Researcher: Which surface of the target, ribonuclease P protein component 4 from Methanosarcinales, does this nanobody cover?

Modeller: It covers charged helical stretches and the neighbouring loops and strands, including the C-terminal tail. All structures and binding changes here are model predictions, not observations.

Researcher: The target sequence is MRRKNKKEWIREMAHKRIRLLFKLAEESFEKAPRLSNRYVQLAKKISMRHRIRMPRALKRRICKECGTFLVPGSNCRIRIRNDRILTTCLECGMIMRIPF

The starting nanobody, numbered sequentially rather than by an antibody scheme, is QVQLVESGGGLVQPGGSLRLSCAASGFDFDDVWMNWYRQVPGQGLEWVTSILTVGNTYYADSVKGRFTVSRDNPKSTVSLQMNSLKPEDTGVYYCMALDFSPDDDEHWGQGTQVTVSS

Predicted complex (target, then binder):
Amino acid sequence: MRRKNKKEWIREMAHKRIRLLFKLAEESFEKAPRLSNRYVQLAKKISMRHRIRMPRALKRRICKECGTFLVPGSNCRIRIRNDRILTTCLECGMIMRIPF
Amino acid sequence: QVQLVESGGGLVQPGGSLRLSCAASGFDFDDVWMNWYRQVPGQGLEWVTSILTVGNTYYADSVKGRFTVSRDNPKSTVSLQMNSLKPEDTGVYYCMALDFSPDDDEHWGQGTQVTVSS
């Protein structure tokens, strides 16, 4: 049986936990949006603790200013201008500019 | 190789219906958000609707109650049912996948034309 080094295994488990937390945030968003925010904030903490680069698409679902889990058409507004996607967090007004 | 191919566009009279389809390949379809955007003549690109990995759906105010997005993960397809179509719905409709893989890519289709005119 081949043993993975401890650091590689810890990083693998951390990636799985981050993705799981985002799925939990999706599932809880309609009934418990504050819990969704807690889930994505925990995922961010795990990313920082283990120095794991969070996938850009996931990172962009967290408001950089207030930490809210961003869902299009609900708590954020999406506009397209100058070849960029503008995501406005409706909780705090932060505008995230995403090139595409 | 990632591909998104839209279909189902056409010419329809105001009040009519169309069903758009988007066939996906080359990525893990189960683990992406699927989105529809439209290019409206003279107004640029607009977000229309999103469907999350868990199946929750969200719509732009201009299409709420008229459009319904759905996904069929075993077939790697997303569909947009468009009812009560209006001339202002005219445009090129694109599907887009937000891929949460380490490559971190947005994947866009080539678009399908929808024309609502009498």
């Amino acid at each position: 049986m081949r043993r993975k080094n401890k650091k590689e295994w810890i990083r693998e488990m951390a990636h799985k936990r981050i993705r799981l937390l985002f799925k939990l945030a999706e599932e809880s968003f309609e009934k418990a949006p504050r819990l969704s925010n807690r889930y994505v904030q925990l995922a961010k903490k795990i990313s920082m603790r283990h120095r794991i680069r969070m996938p850009r698409a996931l990172k962009r679902r967290i408001c950089k200013e207030c930490g809210t889990f961003l869902v299009p058409g609900s708590n954020c507004r999406i506009r397209i201008r100058n070849d960029r996607i503008l995501t406005t967090c409706l909780e705090c007004g932060m505008i995230m500019r995403i090139p595409f | 190789q990632v591909q998104l191919v839209e279909s189902g566009g056409g010419l329809v009279q105001p009040g009519g219906s169309l069903r758009l389809s988007c066939a996906a390949s080359g990525f893990d379809f189960d683990d992406v958000w699927m989105n529809w955007y439209r290019q409206v003549p003279g107004q640029g690109l607009e977000w229309v609707t999103s469907i999350l990995t868990v199946g929750n759906t969200y719509y732009a105010d201009s299409v709420k109650g008229r459009f319904t997005v759905s996904r069929d993960n075993p077939k790697s397809t997303v569909s947009l049912q468009m009812n009560s179509l209006k001339p202002e719905d005219t445009g090129v409709y694109y599907c887009m996948a937000l891929d949460f893989s380490p490559d971190d890519d947005e994947h866009w289709g080539q678009g399908t034309q929808v024309t609502v005119s009498s």

The first round is p.Trp33Leu, in the binder's CDR1. What happens?

Modeller: The design is much less likely to bind, by the model. Trp33 hydrogen-bonds to target Glu26 and lies against Arg61, Phe69 and Pro72. With leucine, no reliable complex is predicted, perhaps because it lacks both the broad ring and the hydrogen-bond donor.

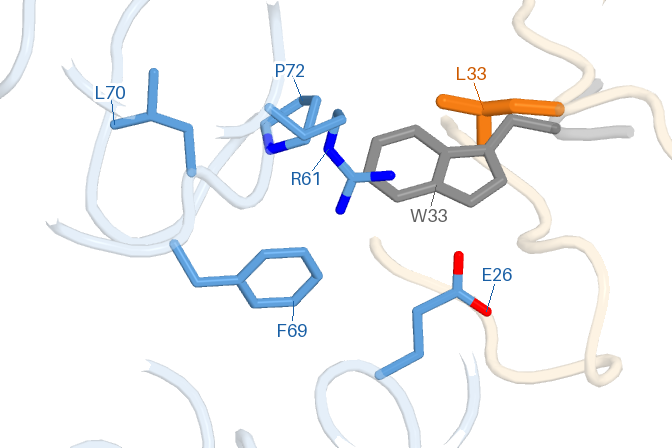
p.Trp33Leu near target Glu26, Arg61 and Pro72, with the old side chain gray, the new one orange and target residues blue. Each close-up shows one of several predicted models, with close polar atoms joined by dashes; the discussion ignores those that don't recur across predictions.

Researcher: What about p.Leu52Ile, in CDR2?

Modeller: The model makes binding less likely. Either side chain touches target Glu26, and binder Val54 gains contact with target Lys23, so the contacts do not explain the drop.

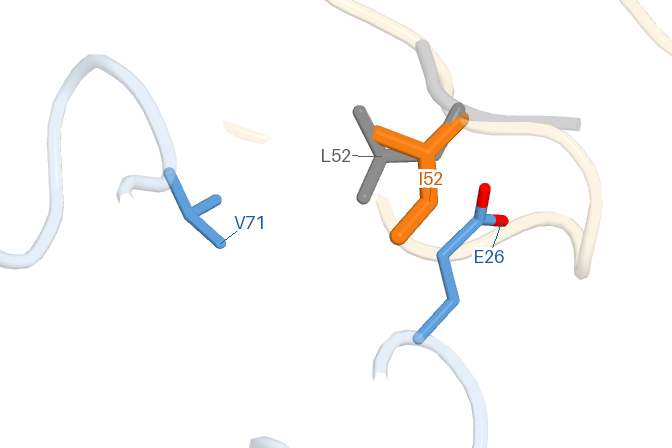
p.Leu52Ile with target Glu26 and Val71.

Researcher: And p.Trp33Tyr + p.Phe100Ile + p.Glu106Arg, spanning CDR1 and CDR3?

Modeller: This design is more likely to bind, by the model, and becomes the running best. Tyr33 keeps a ring against target Glu26, Arg61 and Pro72, while Ile100 gives up phenylalanine's contacts with target Arg19, Ala57 and Leu58. Glu106 only grazed the target, whereas Arg106 hydrogen-bonds to the backbone of target Pro99 and Phe100. That may help, but no single mutation can be credited.

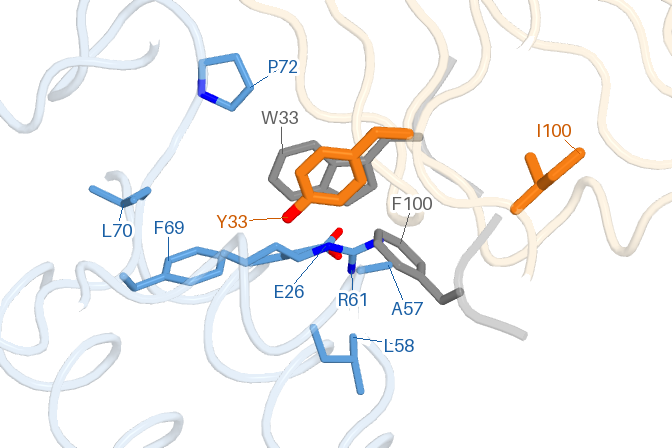
p.Trp33Tyr + p.Phe100Ile with target Glu26, Leu58, Arg61 and Pro72.

Researcher: On that background, what does p.Asp31Tyr do in CDR1?

Modeller: It leaves the nanobody less likely to bind in the model. A salt bridge to target Lys23 becomes simple packing, suggesting that this basic patch prefers an acidic partner.

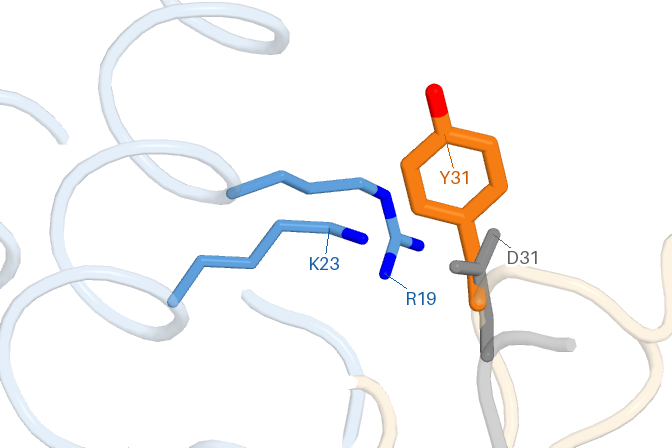
p.Asp31Tyr with target Arg19 and Lys23.

Researcher: How does p.Val54Asn fare, in CDR2?

Modeller: Binding is far less likely, by the model. Val54 nestles against target Lys23, Glu26 and Glu27, and its backbone hydrogen-bonds to Glu26. Asparagine yields no dependable arrangement, possibly because a polar amide suits the carbon stems of those side chains poorly.

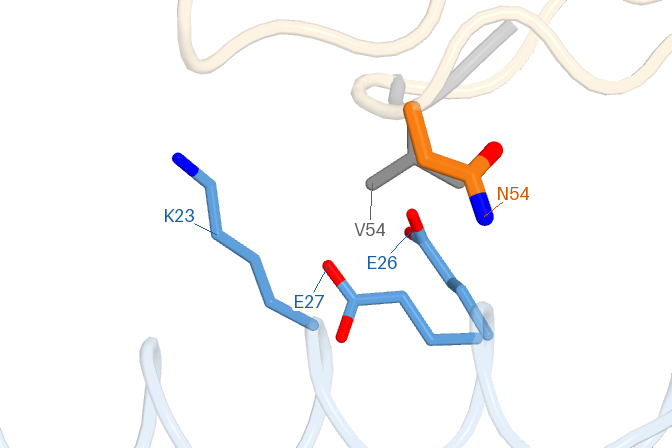
p.Val54Asn with target Lys23, Glu26 and Glu27.

Researcher: What of p.Asp31Lys + p.Tyr33Gln + p.Tyr58Trp, across CDR1 and CDR2?

Modeller: The model finds this much less likely to bind and cannot place it with confidence. Lys31 puts a positive charge where aspartate paired with target Lys23, and Gln33 removes a ring. Trp58 lacks the hydroxyl of Tyr58, which hydrogen-bonds to target Glu30. Any of these could be responsible.

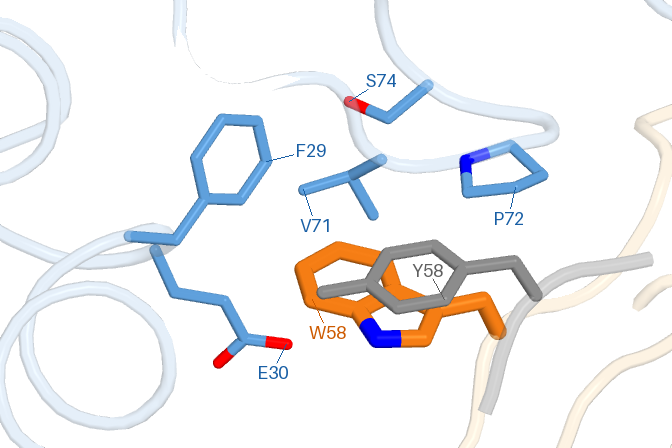
p.Tyr58Trp with target Phe29, Glu30, Val71 and Ser74.

Researcher: And p.Leu52Met?

Modeller: By the model, it is less likely to bind. Methionine keeps the contact with target Glu26 and reaches Val71, but binder Ser50 leaves target Pro72, and binder Arg106 loses its packing against the target's tail. Leucine's shape may simply fit better than either replacement.

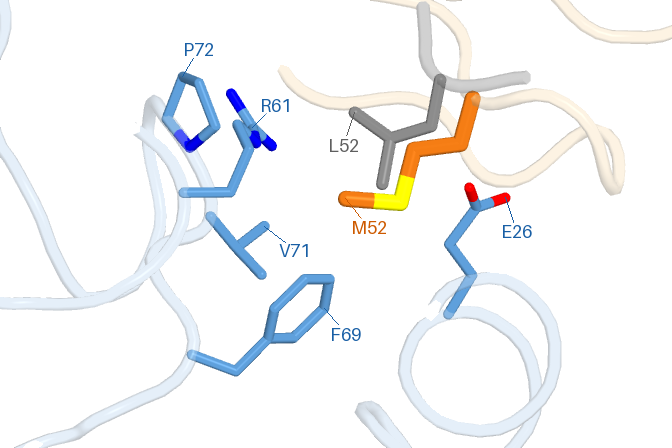
p.Leu52Met with target Glu26, Val71 and Pro72.

Researcher: What does p.Val32Ala do, in CDR1?

Modeller: It makes binding more likely, by the model, and joins the running best. Neither residue holds a contact with the target, so the effect is probably indirect. Binder Tyr33 and Ile100 now reach target Leu58, although Ser50 and Arg106 lose some packing. The smaller side chain may let the loops settle differently.

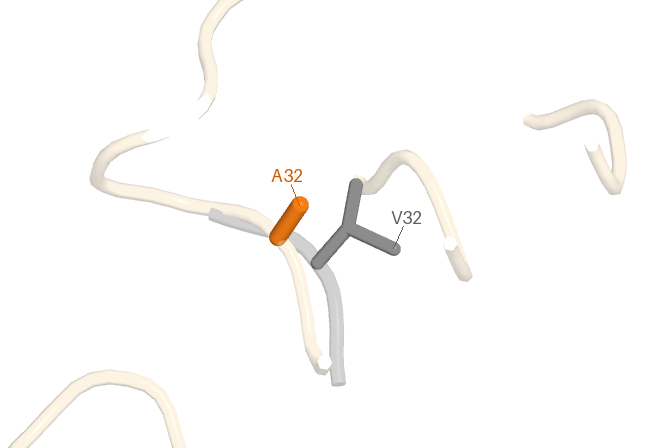
p.Val32Ala, with no target residue close enough to be drawn.

Researcher: How about p.Ile100Leu, in CDR3?

Modeller: The model rates it about as likely to bind, so Ile100 stays. Both isomers rest against target Arg19 and Leu58, which seem to accept either shape.

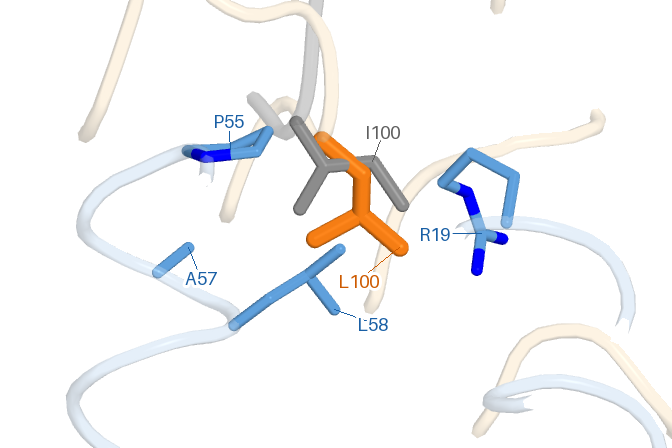
p.Ile100Leu with target Arg19, Pro55 and Leu58.

Researcher: And p.Val54Tyr?

Modeller: That is much less likely to bind, by the model. The backbone bond to target Glu26 survives, but the ring lies against Lys23 and Glu27 instead of Glu26. Binder Thr53 also loses its hydrogen bond to target Lys23, so the bulk may displace the loop.

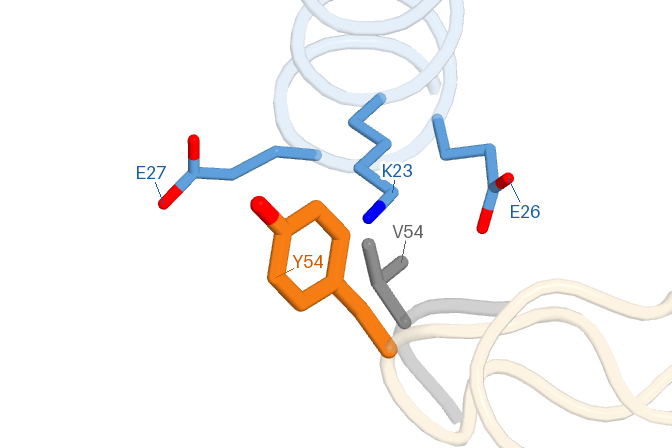
p.Val54Tyr with target Lys23, Glu26 and Glu27.

Researcher: What about p.Val54Phe?

Modeller: Predicted binding is again far less likely. Phenylalanine shifts the contacts as tyrosine does, and binder Tyr58 also leaves target Phe29. This points to the ring, rather than the hydroxyl, as the difficulty.

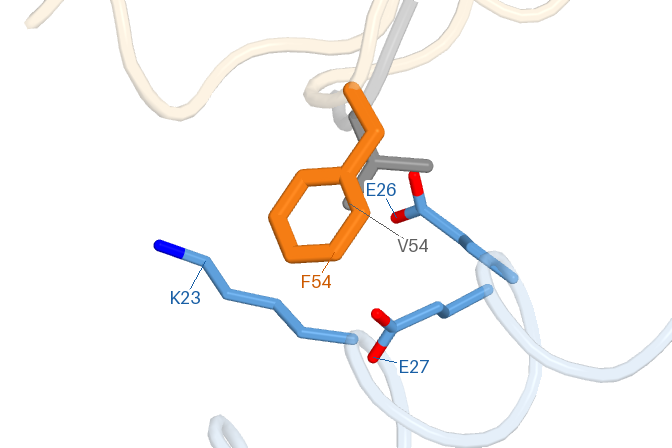
p.Val54Phe with target Lys23, Glu26 and Glu27.

Researcher: What follows from p.Asn56Gly, also in CDR2?

Modeller: The nanobody becomes much less likely to bind, by the model. Asn56 hydrogen-bonds to the backbone of target Glu26, a link glycine does not keep, and binder Thr53 lets go of target Lys23. Glycine may also loosen the loop.

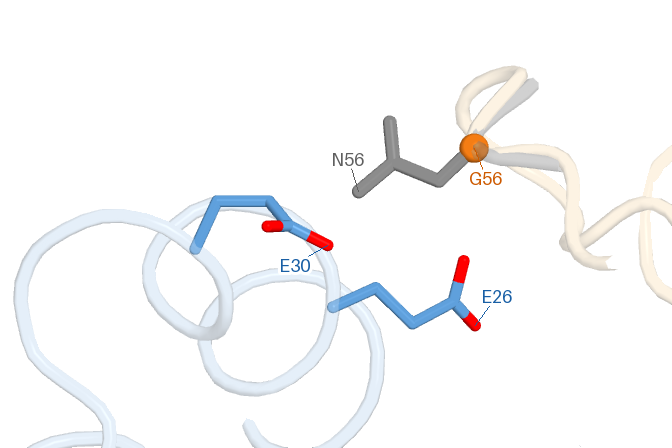
p.Asn56Gly with target Glu26 and Glu30.

Researcher: And p.Val54Asn, now that Ala32 is present?

Modeller: Here too, the model makes binding far less likely. Asn54 keeps the backbone bond to target Glu26 but none of valine's packing, while binder Asn56 loses its bond to Glu26 and Tyr58 leaves target Phe29. Being roughly valine's size is apparently not enough.

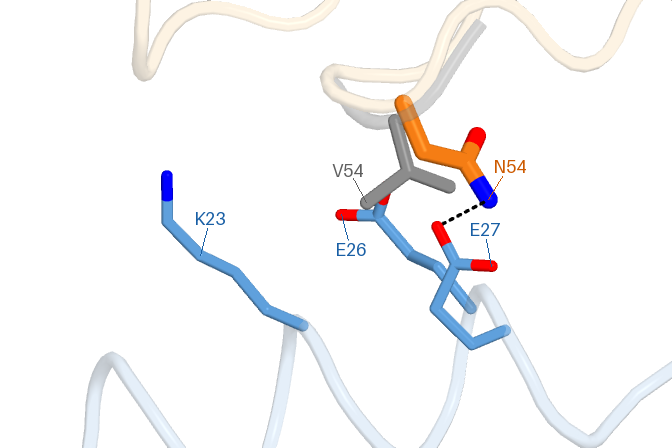
p.Val54Asn with target Lys23, Glu26 and Glu27.

Researcher: How does p.Tyr58Pro do?

Modeller: It is much less likely to bind, by the model. Tyrosine covers target Phe29, Glu30, Val71 and Ser74 and hydrogen-bonds to Glu30, whereas proline touches only Pro72. It lacks the reach and may also distort the backbone.

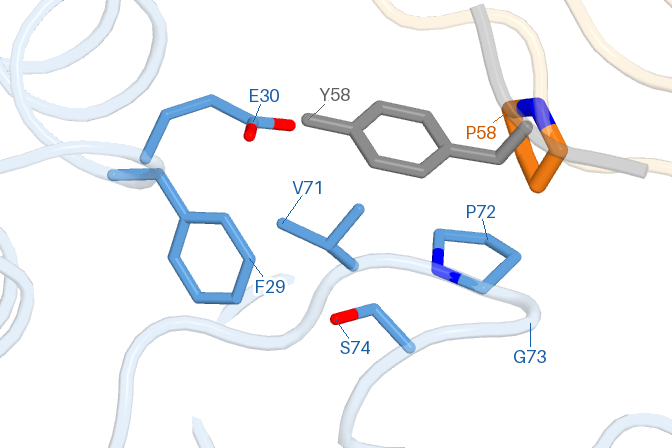
p.Tyr58Pro with target Phe29, Glu30, Val71 and Pro72.

Researcher: What about p.Asp31Gly + p.Tyr33Asp + p.Ser101Met, in CDR1 and CDR3?

Modeller: Binding becomes far less likely in the model, and no trustworthy complex emerges. Gly31 cannot form aspartate's salt bridges to target Arg19 and Lys23, and Asp33 puts an acid where tyrosine hydrogen-bonded to target Glu26. Ser101 had no stable contact to lose. The separate effects are unknown.

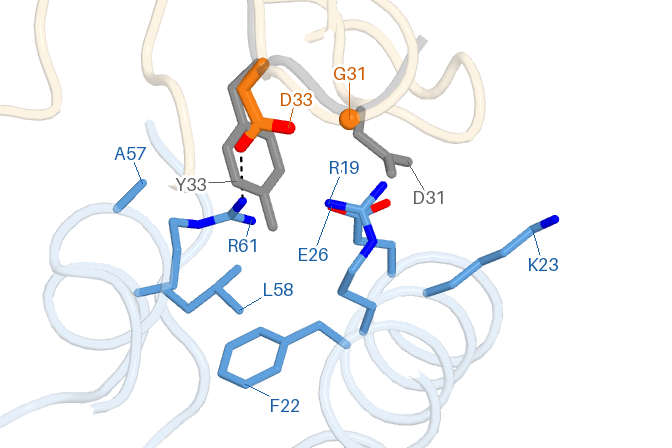
p.Tyr33Asp + p.Asp31Gly with target Arg19, Lys23, Glu26 and Arg61.

Researcher: And p.Val54Trp?

Modeller: The model rates it much less likely to bind. Tryptophan touches target Glu26 and Glu27 and hydrogen-bonds to the backbone of Lys23, but valine's backbone bond to Glu26 is gone. Binder Tyr33 leaves target Leu58, and binder Tyr58 loses its bond to target Glu30. Bulk again seems to disturb the neighbours.

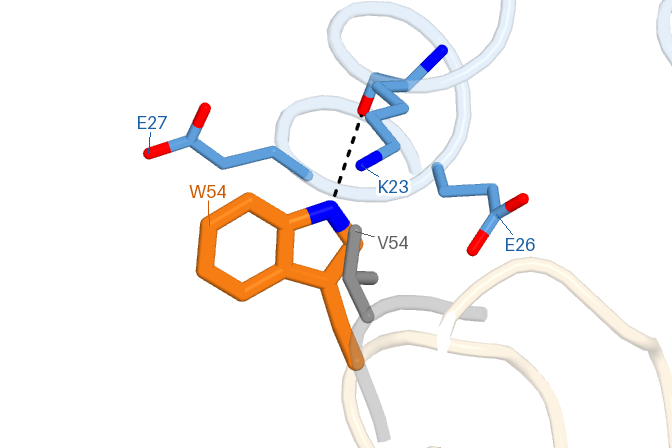
p.Val54Trp with target Lys23, Glu26 and Glu27.

Researcher: What does p.Leu98Asp do, in CDR3?

Modeller: The design is more likely to bind, by the model, and takes over as the running best. Leucine only brushed target Ala57 and Arg61, while aspartate forms a salt bridge with Arg60. Binder Arg106 also regains packing against target Phe100. An acid plausibly suits this basic helix better than a little-used hydrophobic group.

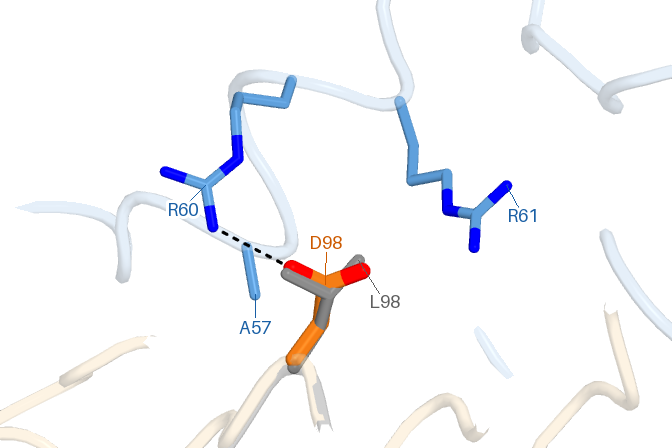
p.Leu98Asp with target Ala57, Arg60 and Arg61.

Researcher: And p.Asp104Gly, in the same loop?

Modeller: Binding is about as likely as before, by the model, so Asp104 stays. Glycine gives up packing against target Pro55 and Arg56, along with the hydrogen bond and salt bridge to Arg56. New contacts from binder Asp98 to target Ala57 and binder Pro102 to target His15 might compensate, but others are lost, so the contacts do not fully explain the tie.

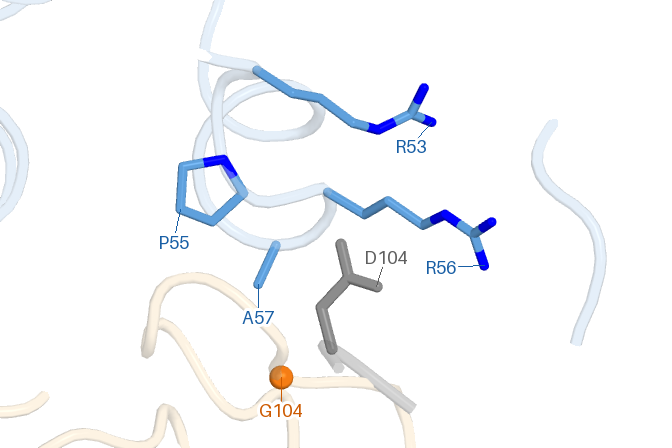
p.Asp104Gly with target Pro55 and Arg56.

Researcher: What about p.Tyr33Ile + p.Val54Leu + p.Arg106Gly?

Modeller: That combination is far less likely to bind, by the model. Ile33 keeps only target Arg61, losing Glu26 and Leu58. Leu54 retains the backbone bond to target Glu26, but its side chain touches only Glu27. Gly106 drops arginine's hold on the target's tail, though it also removes a positive charge near target Arg60. The loss cannot be assigned to one mutation.

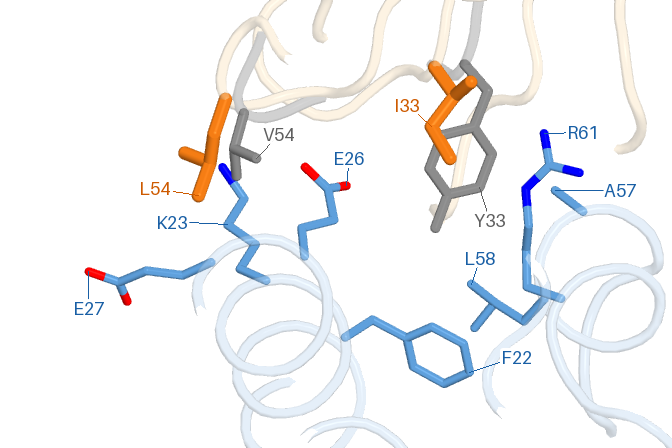
p.Tyr33Ile + p.Val54Leu with target Lys23, Glu26, Glu27, Leu58 and Arg61.

Researcher: Which design is best overall?

Modeller: The one carrying p.Val32Ala + p.Trp33Tyr + p.Leu98Asp + p.Phe100Ile + p.Glu106Arg. By the model, it is much more likely to bind than the starting nanobody, and its interface is predicted with confidence.

Its sequence is QVQLVESGGGLVQPGGSLRLSCAASGFDFDDAYMNWYRQVPGQGLEWVTSILTVGNTYYADSVKGRFTVSRDNPKSTVSLQMNSLKPEDTGVYYCMADDISPDDDRHWGQGTQVTVSS

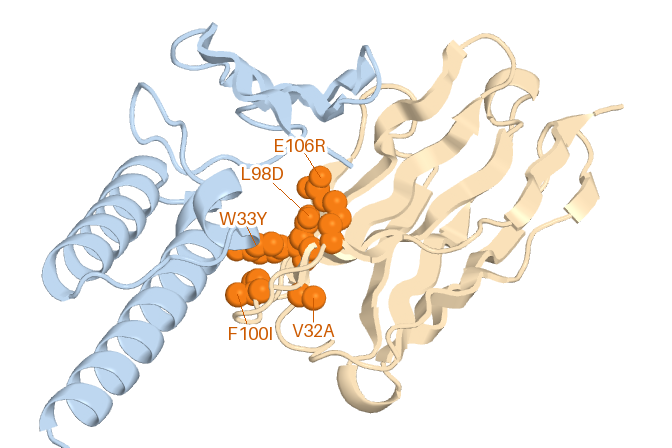
The whole final complex, with the target pale blue, the binder pale orange and side chains that differ from the start as orange spheres.

Researcher: So what does this target want from a binder?

Modeller: The predictions favor a close fit around target Glu26. On the binder, that means an aromatic hydrogen-bond donor at 33, leucine at 52, compact nonpolar valine at 54 and asparagine at 56, with Tyr58 reaching target Glu30. They also favor acids at binder 31, facing target Arg19 and Lys23, and at 98, facing target Arg60, plus a small residue at 32.

Binder position 100 accepts isoleucine or leucine, the salt bridge from 104 appears dispensable, and Arg106 is supported only in combination. Framework Tyr37, Leu45 and Trp47 cover the hydrophobic patch around target Ile78 and Ile80, but are never varied. The predictions argue against losing the ring at binder 33, putting an aromatic or asparagine at 54, or stripping the hydrogen-bonding side chains from 56 and 58.